Biochemist: The target is the Gp37 protein, with this sequence: MSFRPLSQPSDLFDAIAEVLLERINDITVDNYDDFGSAEPGRAGAGAEILVEFERTTPADRSPDGRYGYEYAITLHCVVGRHRHRAALEAVNLAAVVQRVATDALWGLPVDQVKRPEQLRAEPSFFKEGAHGYDAWGVSFTQYVALGPSLAPEDPVTVGMPQAAWKVDNDIDVDDEANYQPLVND

The starting minibinder is: PPIAPPEEQEALRAEVSALILQVTHMDPDDPRAKARARRILELAPRVDYTPAHQRRIRDSLEIYQ

Structural biologist: All the structures and outcomes here are computational predictions, not measurements.

Biochemist: The first variant changes the binder's T to W at both positions 24 and 50. T24 makes a backbone hydrogen bond to target R81, and T50 rests against target E54. Is the binder predicted to attach better?

Structural biologist: No, far less well, and it has no reliable placement on the target. One or both tryptophans may be too bulky. The starting sequence remains the working design.

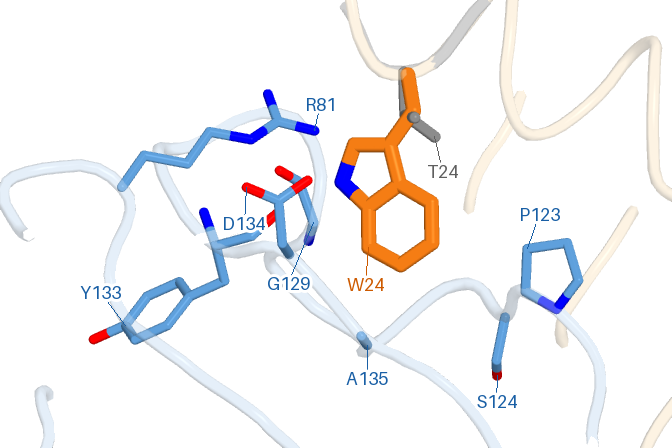
T to W at position 24 is overlaid on the earlier pose near target R81 and D134, with the old side chain gray, the new one orange and target residues blue. Here and below, any dashes link polar atoms that lie close in one sampled model; the description keeps to bonds found in a majority of the models.

Biochemist: Take H to F at position 25 with L to Q at position 61. H25 grazes target A87, and L61 has no stable target contact. Does this disrupt association?

Structural biologist: Yes, predicted association is severely disrupted, and no convincing complex forms. Losing either histidine's polar ring or leucine's hydrophobic surface could be responsible.

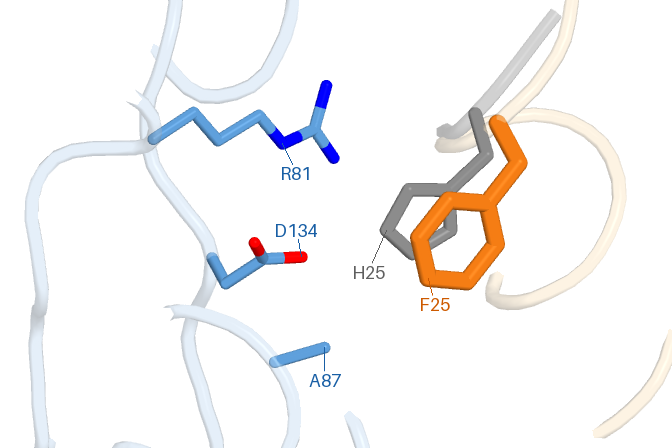
H to F at position 25 is overlaid on the earlier pose beside target R81, A87 and D134.

Biochemist: In the binder's third helix, R56 lies against target Y32 and F125. Does R to E at position 56 make the binder less effective?

Structural biologist: Yes, far less effective in the prediction, with no dependable pose. Arginine's long, positive side chain suits aromatic rings, and the shorter, negative glutamate is probably a poor substitute.

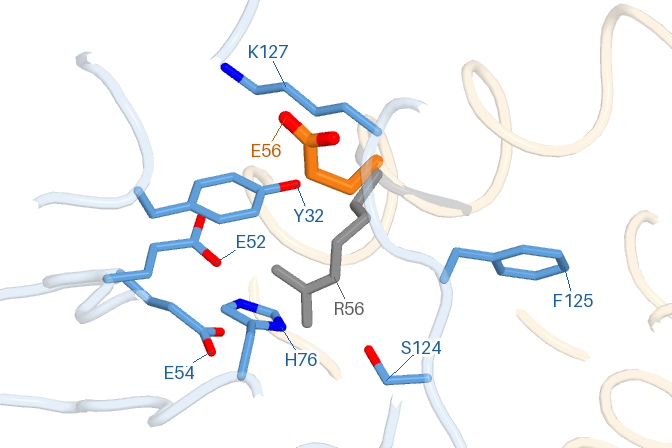
R to E at position 56 is overlaid on the earlier pose near target Y32 and F125.

Biochemist: Next is R to H at position 13 with A to D at position 52. R13, in the first helix, forms a salt bridge with target E122 near the like-charged R120; A52 has no consistent partner. Would this variant outcompete the working design?

Structural biologist: No, it is predicted to lose badly, and its placement is uncertain. Histidine probably cannot keep the salt bridge, though the new aspartate may also contribute.

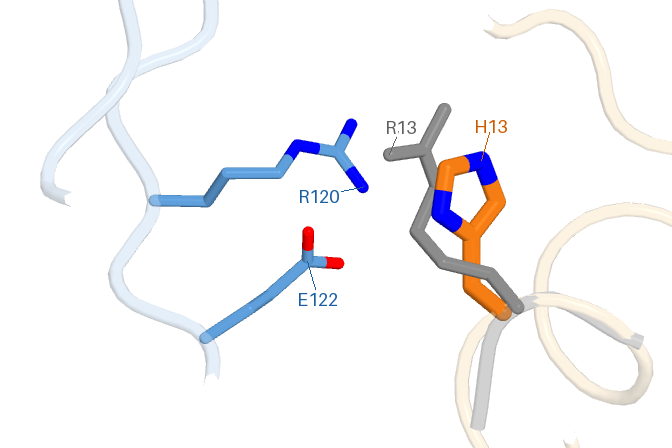
R to H at position 13 is overlaid on the earlier pose beside target R120 and E122.

Biochemist: I57, in the binder's third helix, makes no lasting target contact. Is I to Q at position 57 beneficial, detrimental or neutral?

Structural biologist: Strongly detrimental, as modelled, leaving no clear binding pose. Target contacts don't explain that; perhaps a hydrophobic residue here supports the binder's own fold.

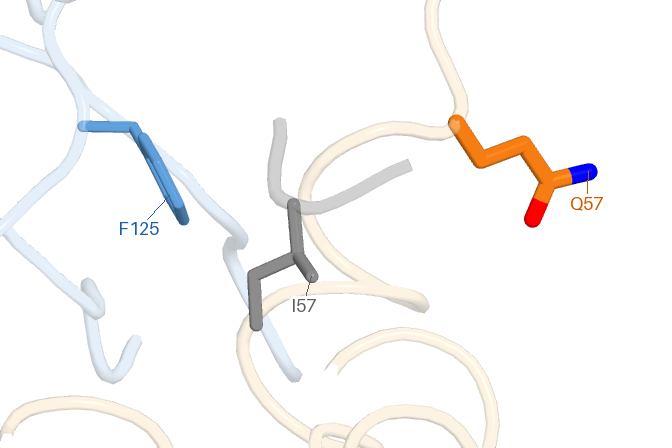
I to Q at position 57 is overlaid on the earlier pose near target F125.

Biochemist: Consider I to T at position 63 with Y to F at position 64. Neither original residue steadily touches the target. Would binding be better or worse?

Structural biologist: Better, by prediction, so this becomes the working design. T63 hydrogen-bonds to target E128, F64 packs against target F126 and E128, and binder H25 settles against target A87. The helix end seems to gain both polar and aromatic anchoring, but neither mutation can be credited alone.

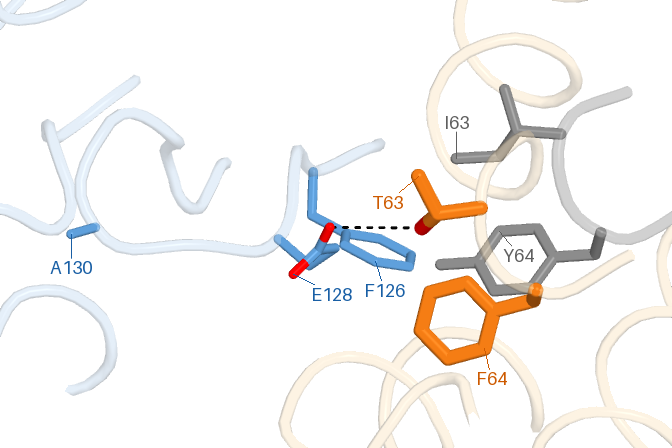
I to T at position 63 and Y to F at position 64 appear with target F126 and E128.

Biochemist: Now take H to K at position 53 with F back to Y at position 64. H53 hydrogen-bonds to target Y32 and touches S124, while F64 meets target F126 and E128. Does the binder attach better?

Structural biologist: No, it is expected to attach far less well. K53 forms a salt bridge with target E122, and Y64 keeps only F126. Binder S17, T24 and H25 lose contacts too, suggesting that the interface shifts at a cost the new bridge cannot repay.

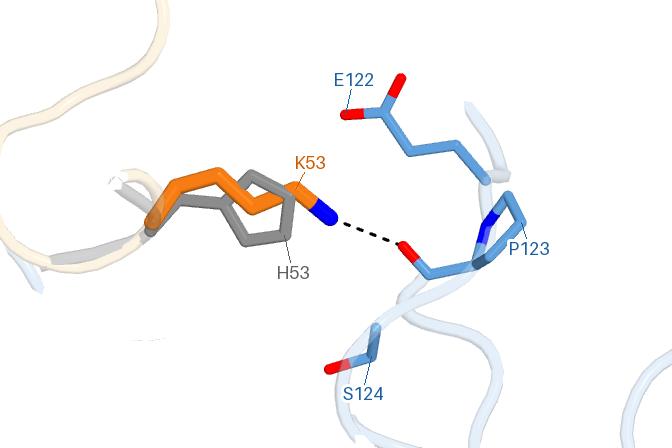
H to K at position 53 is shown near target E122 and S124, with the old binder laid onto the new pose.

Biochemist: Binder R56 now lies against target Y32, F35 and F125. Does R to D at position 56 disrupt association?

Structural biologist: Yes, severely: the prediction finds no trustworthy complex. Like glutamate, aspartate probably lacks the reach and charge that suit this aromatic cluster.

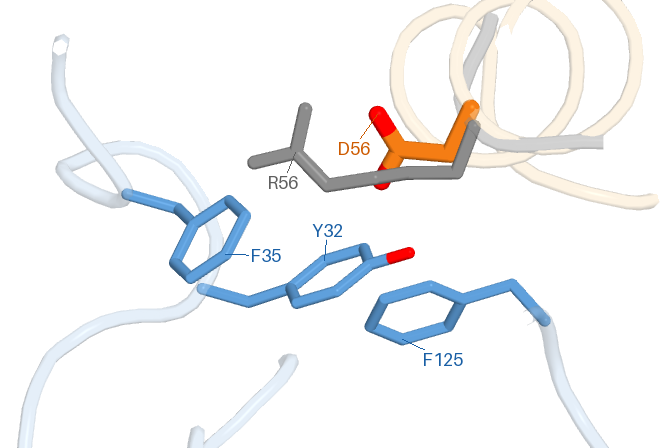
R to D at position 56 is overlaid on the earlier pose among target Y32, F35 and F125.

Biochemist: What about H to F at position 25 with D to Y at position 48, both in loops? H25 touches target A87 and hydrogen-bonds to D134, and D48 makes a salt bridge with target R55. Is the binder less effective?

Structural biologist: Yes, much less effective as computed, without a settled pose. Phenylalanine cannot make that hydrogen bond, nor tyrosine that salt bridge, so either loss could matter.

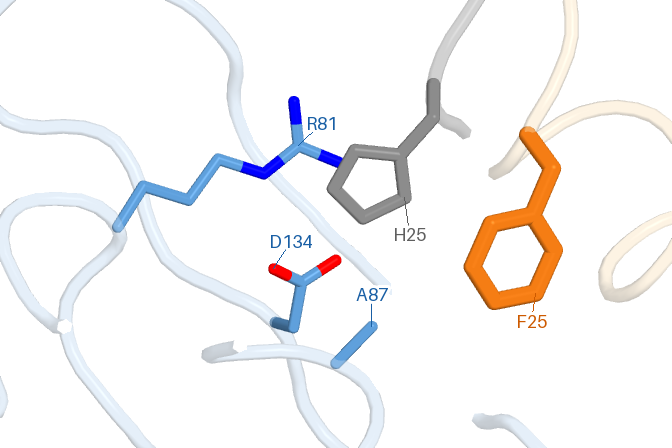
H to F at position 25 appears with target R81, A87 and D134.

Biochemist: Another variant has L to I at position 21 and A to P at position 52. L21 rests on target P123, and A52 on target Y32. Would it outcompete the working design?

Structural biologist: No, the prediction suggests it would lose. I21 keeps P123 and adds target W136, but P52 only brushes target Y32 and D33. Binder S17 shifts its packing from target E122 to P123. Weaker packing on Y32 or isoleucine's different shape may outweigh the gains.

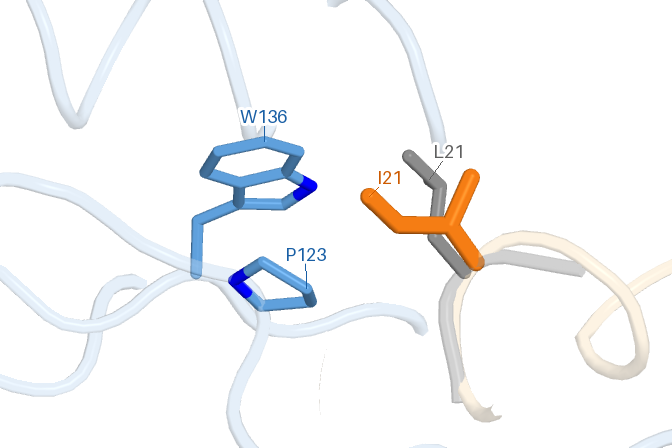
L to I at position 21 appears with target P123 and W136.

Biochemist: How would you label S to D at position 17 with P to I at position 28? S17 touches and hydrogen-bonds to target E122, and P28 leans on target E128.

Structural biologist: Highly detrimental in the prediction, with no credible placement. Aspartate would plausibly repel E122, although replacing proline could also reshape the binder's loop.

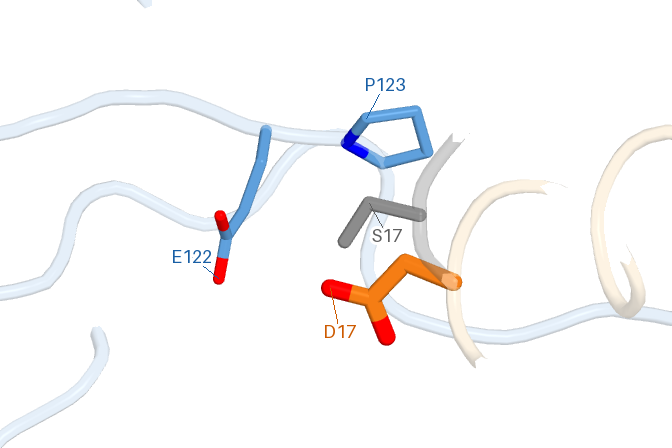
S to D at position 17 is shown beside target E122 and P123.

Biochemist: Try R to E at position 56 with F to L at position 64. R56 contacts the target's aromatic cluster, and F64 its F126 and E128. Better or worse?

Structural biologist: Far worse, according to the prediction, and no pose is well defined. The glutamate was already damaging alone, so this says little about leucine.

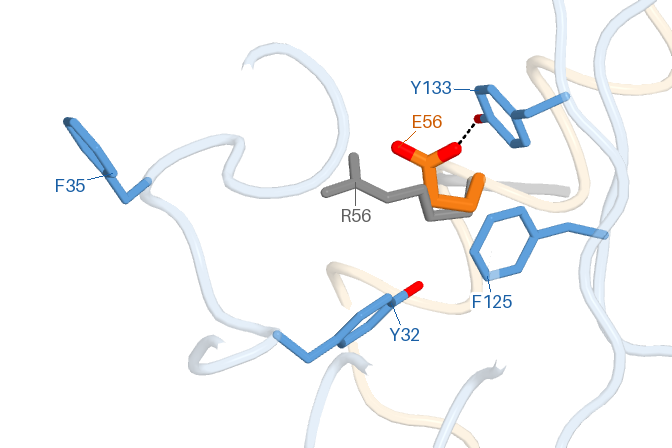
R to E at position 56 appears with target Y32, F35, F125 and Y133.

Biochemist: R to A at position 56 trims the side chain that meets target Y32, F35 and F125. Does the binder attach better?

Structural biologist: No, its predicted attachment is far poorer. A56 touches only F125, and binder H53 loses its hydrogen bond to Y32. Since a neutral replacement also suffers, arginine's own interactions probably matter, beyond simply avoiding negative charge.

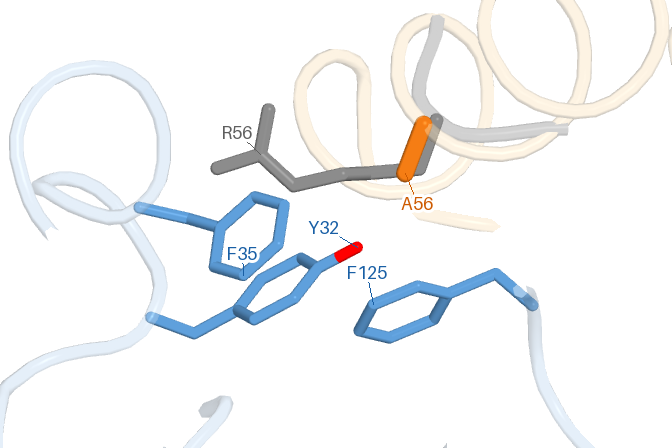
R to A at position 56 is shown among target Y32, F35 and F125.

Biochemist: Binder T24 now hydrogen-bonds to target R81 and D134, has a backbone bond to R81 as well, and touches F126. Does T to E at position 24 disrupt association?

Structural biologist: No, predicted association is promoted, and E24 joins the working design. It keeps the backbone bond and F126 packing, but loses the other hydrogen bonds and sits near the negative D134. Those contacts don't explain the gain; attraction to the positive R81 is one possibility.

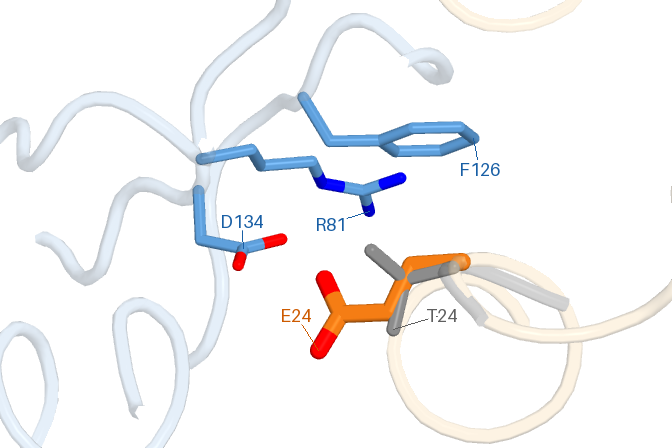
T to E at position 24 appears with target R81, F126 and D134.

Biochemist: Next comes E to D at position 24 with S to Y at position 60. E24 contacts target R81 and F126, while S60 touches F126 and hydrogen-bonds to its backbone. Is the binder less effective?

Structural biologist: Yes, far less effective as modelled, with no reliable arrangement. Tyrosine may crowd F126, or aspartate may be too short to pack as glutamate does.

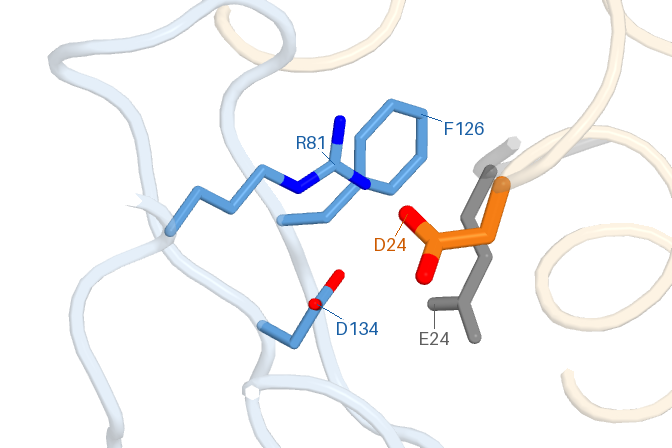
E to D at position 24 is overlaid on the earlier pose near target R81, F126 and D134.

Biochemist: Consider I to M at position 57 with S to G at position 60. I57 just grazes target S124, and S60 has those contacts with target F126. Would this variant outcompete the working design?

Structural biologist: Yes, the prediction suggests it would, and both mutations are carried forward. M57 only brushes target S124 and F125, and G60 skims F126 and K127. Elsewhere, binder I20 gains packing on target P123, binder H53 on target F125, and binder D59 forms a salt bridge with target K127, though R56 loses a hydrogen bond to target F35's backbone. Together, the mutations may let their neighbours sit closer to the target.

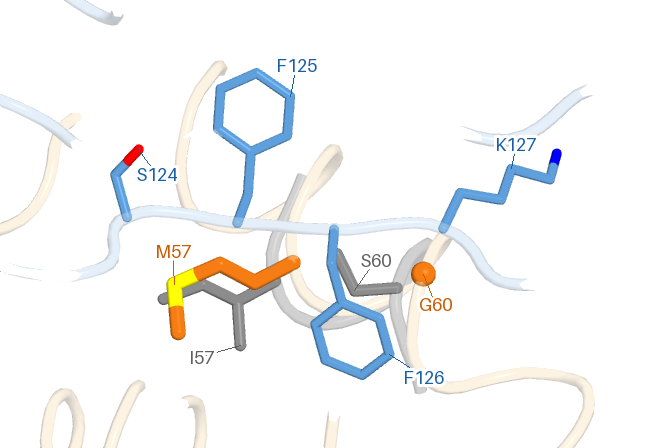
I to M at position 57 and S to G at position 60 appear with target S124, F125, F126 and K127.

Biochemist: Binder L21 still rests on target P123. Which label fits L to V at position 21?

Structural biologist: Detrimental, by a large predicted margin. V21 still touches P123, but binder R13 loses its hydrogen bond to target T74, and binder S17 its bond to P123's backbone. The shorter, beta-branched valine may alter how the first helix sits.

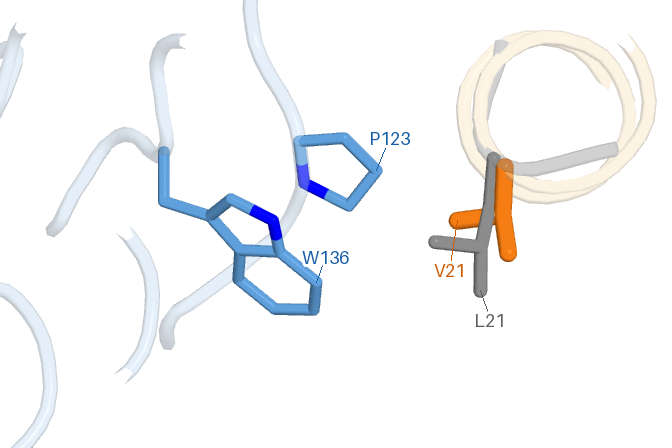
L to V at position 21 is shown beside target P123 and W136.

Biochemist: Take R to G at position 55 with M to T at position 57. Binder R55 forms a salt bridge with target D34, and M57 lightly touches target S124 and F125. Would binding be better or worse?

Structural biologist: Much worse in the prediction, with no convincing pose. Glycine cannot form the bridge and may loosen the helix, while threonine, like glutamine earlier, makes position 57 more polar. Either could be responsible.

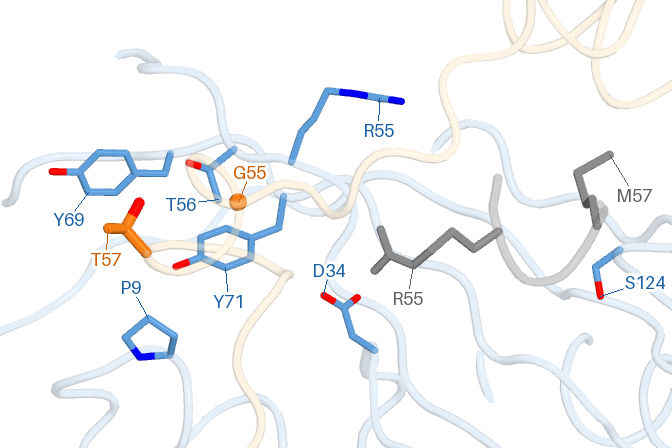
R to G at position 55 and M to T at position 57 are overlaid on the earlier pose, with target residues including D34 and S124.

Biochemist: Which design comes out best overall?

Structural biologist: The one carrying E24, M57, G60, T63 and F64. It is predicted to bind far better than the start, with a confidently modelled interface.

Its sequence is: PPIAPPEEQEALRAEVSALILQVEHMDPDDPRAKARARRILELAPRVDYTPAHQRRMRDGLETFQ

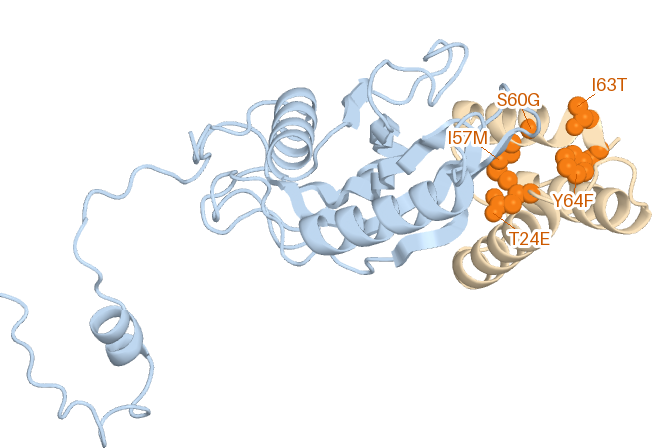
The whole final complex shows the target in pale blue, the binder in pale orange and the side chains that differ from the start as orange spheres.

Biochemist: What does this target want from a binder?

Structural biologist: The predictions favor covering the target's stretch from E122 to E128, along with Y32. On the binder, that means arginine at 56 against target Y32 and F125, with H53 hydrogen-bonding beside it, and leucine at 21 joining I20 on target P123. Binder I20, V23, L61 and F64 give target F126 hydrophobic surroundings.

Polar partners border that packing. Binder R13 pairs with target E54 and E122, binder D48 with target R55, binder R55 with target D34, and binder D59 with target K127. Binder S17, H25 and T63 hydrogen-bond to target E122, D134 and E128, respectively. Glutamate is favored at 24, while T63 with F64, and M57 with G60, are supported only as pairs.

The predictions argue most directly against acidic residues or alanine at 56, valine at 21 and glutamine at 57. Less certainly, because the mutations came in pairs, they disfavor bulky aromatics at 24, 25, 48, 50 and 60, and an acid at 17 facing target E122.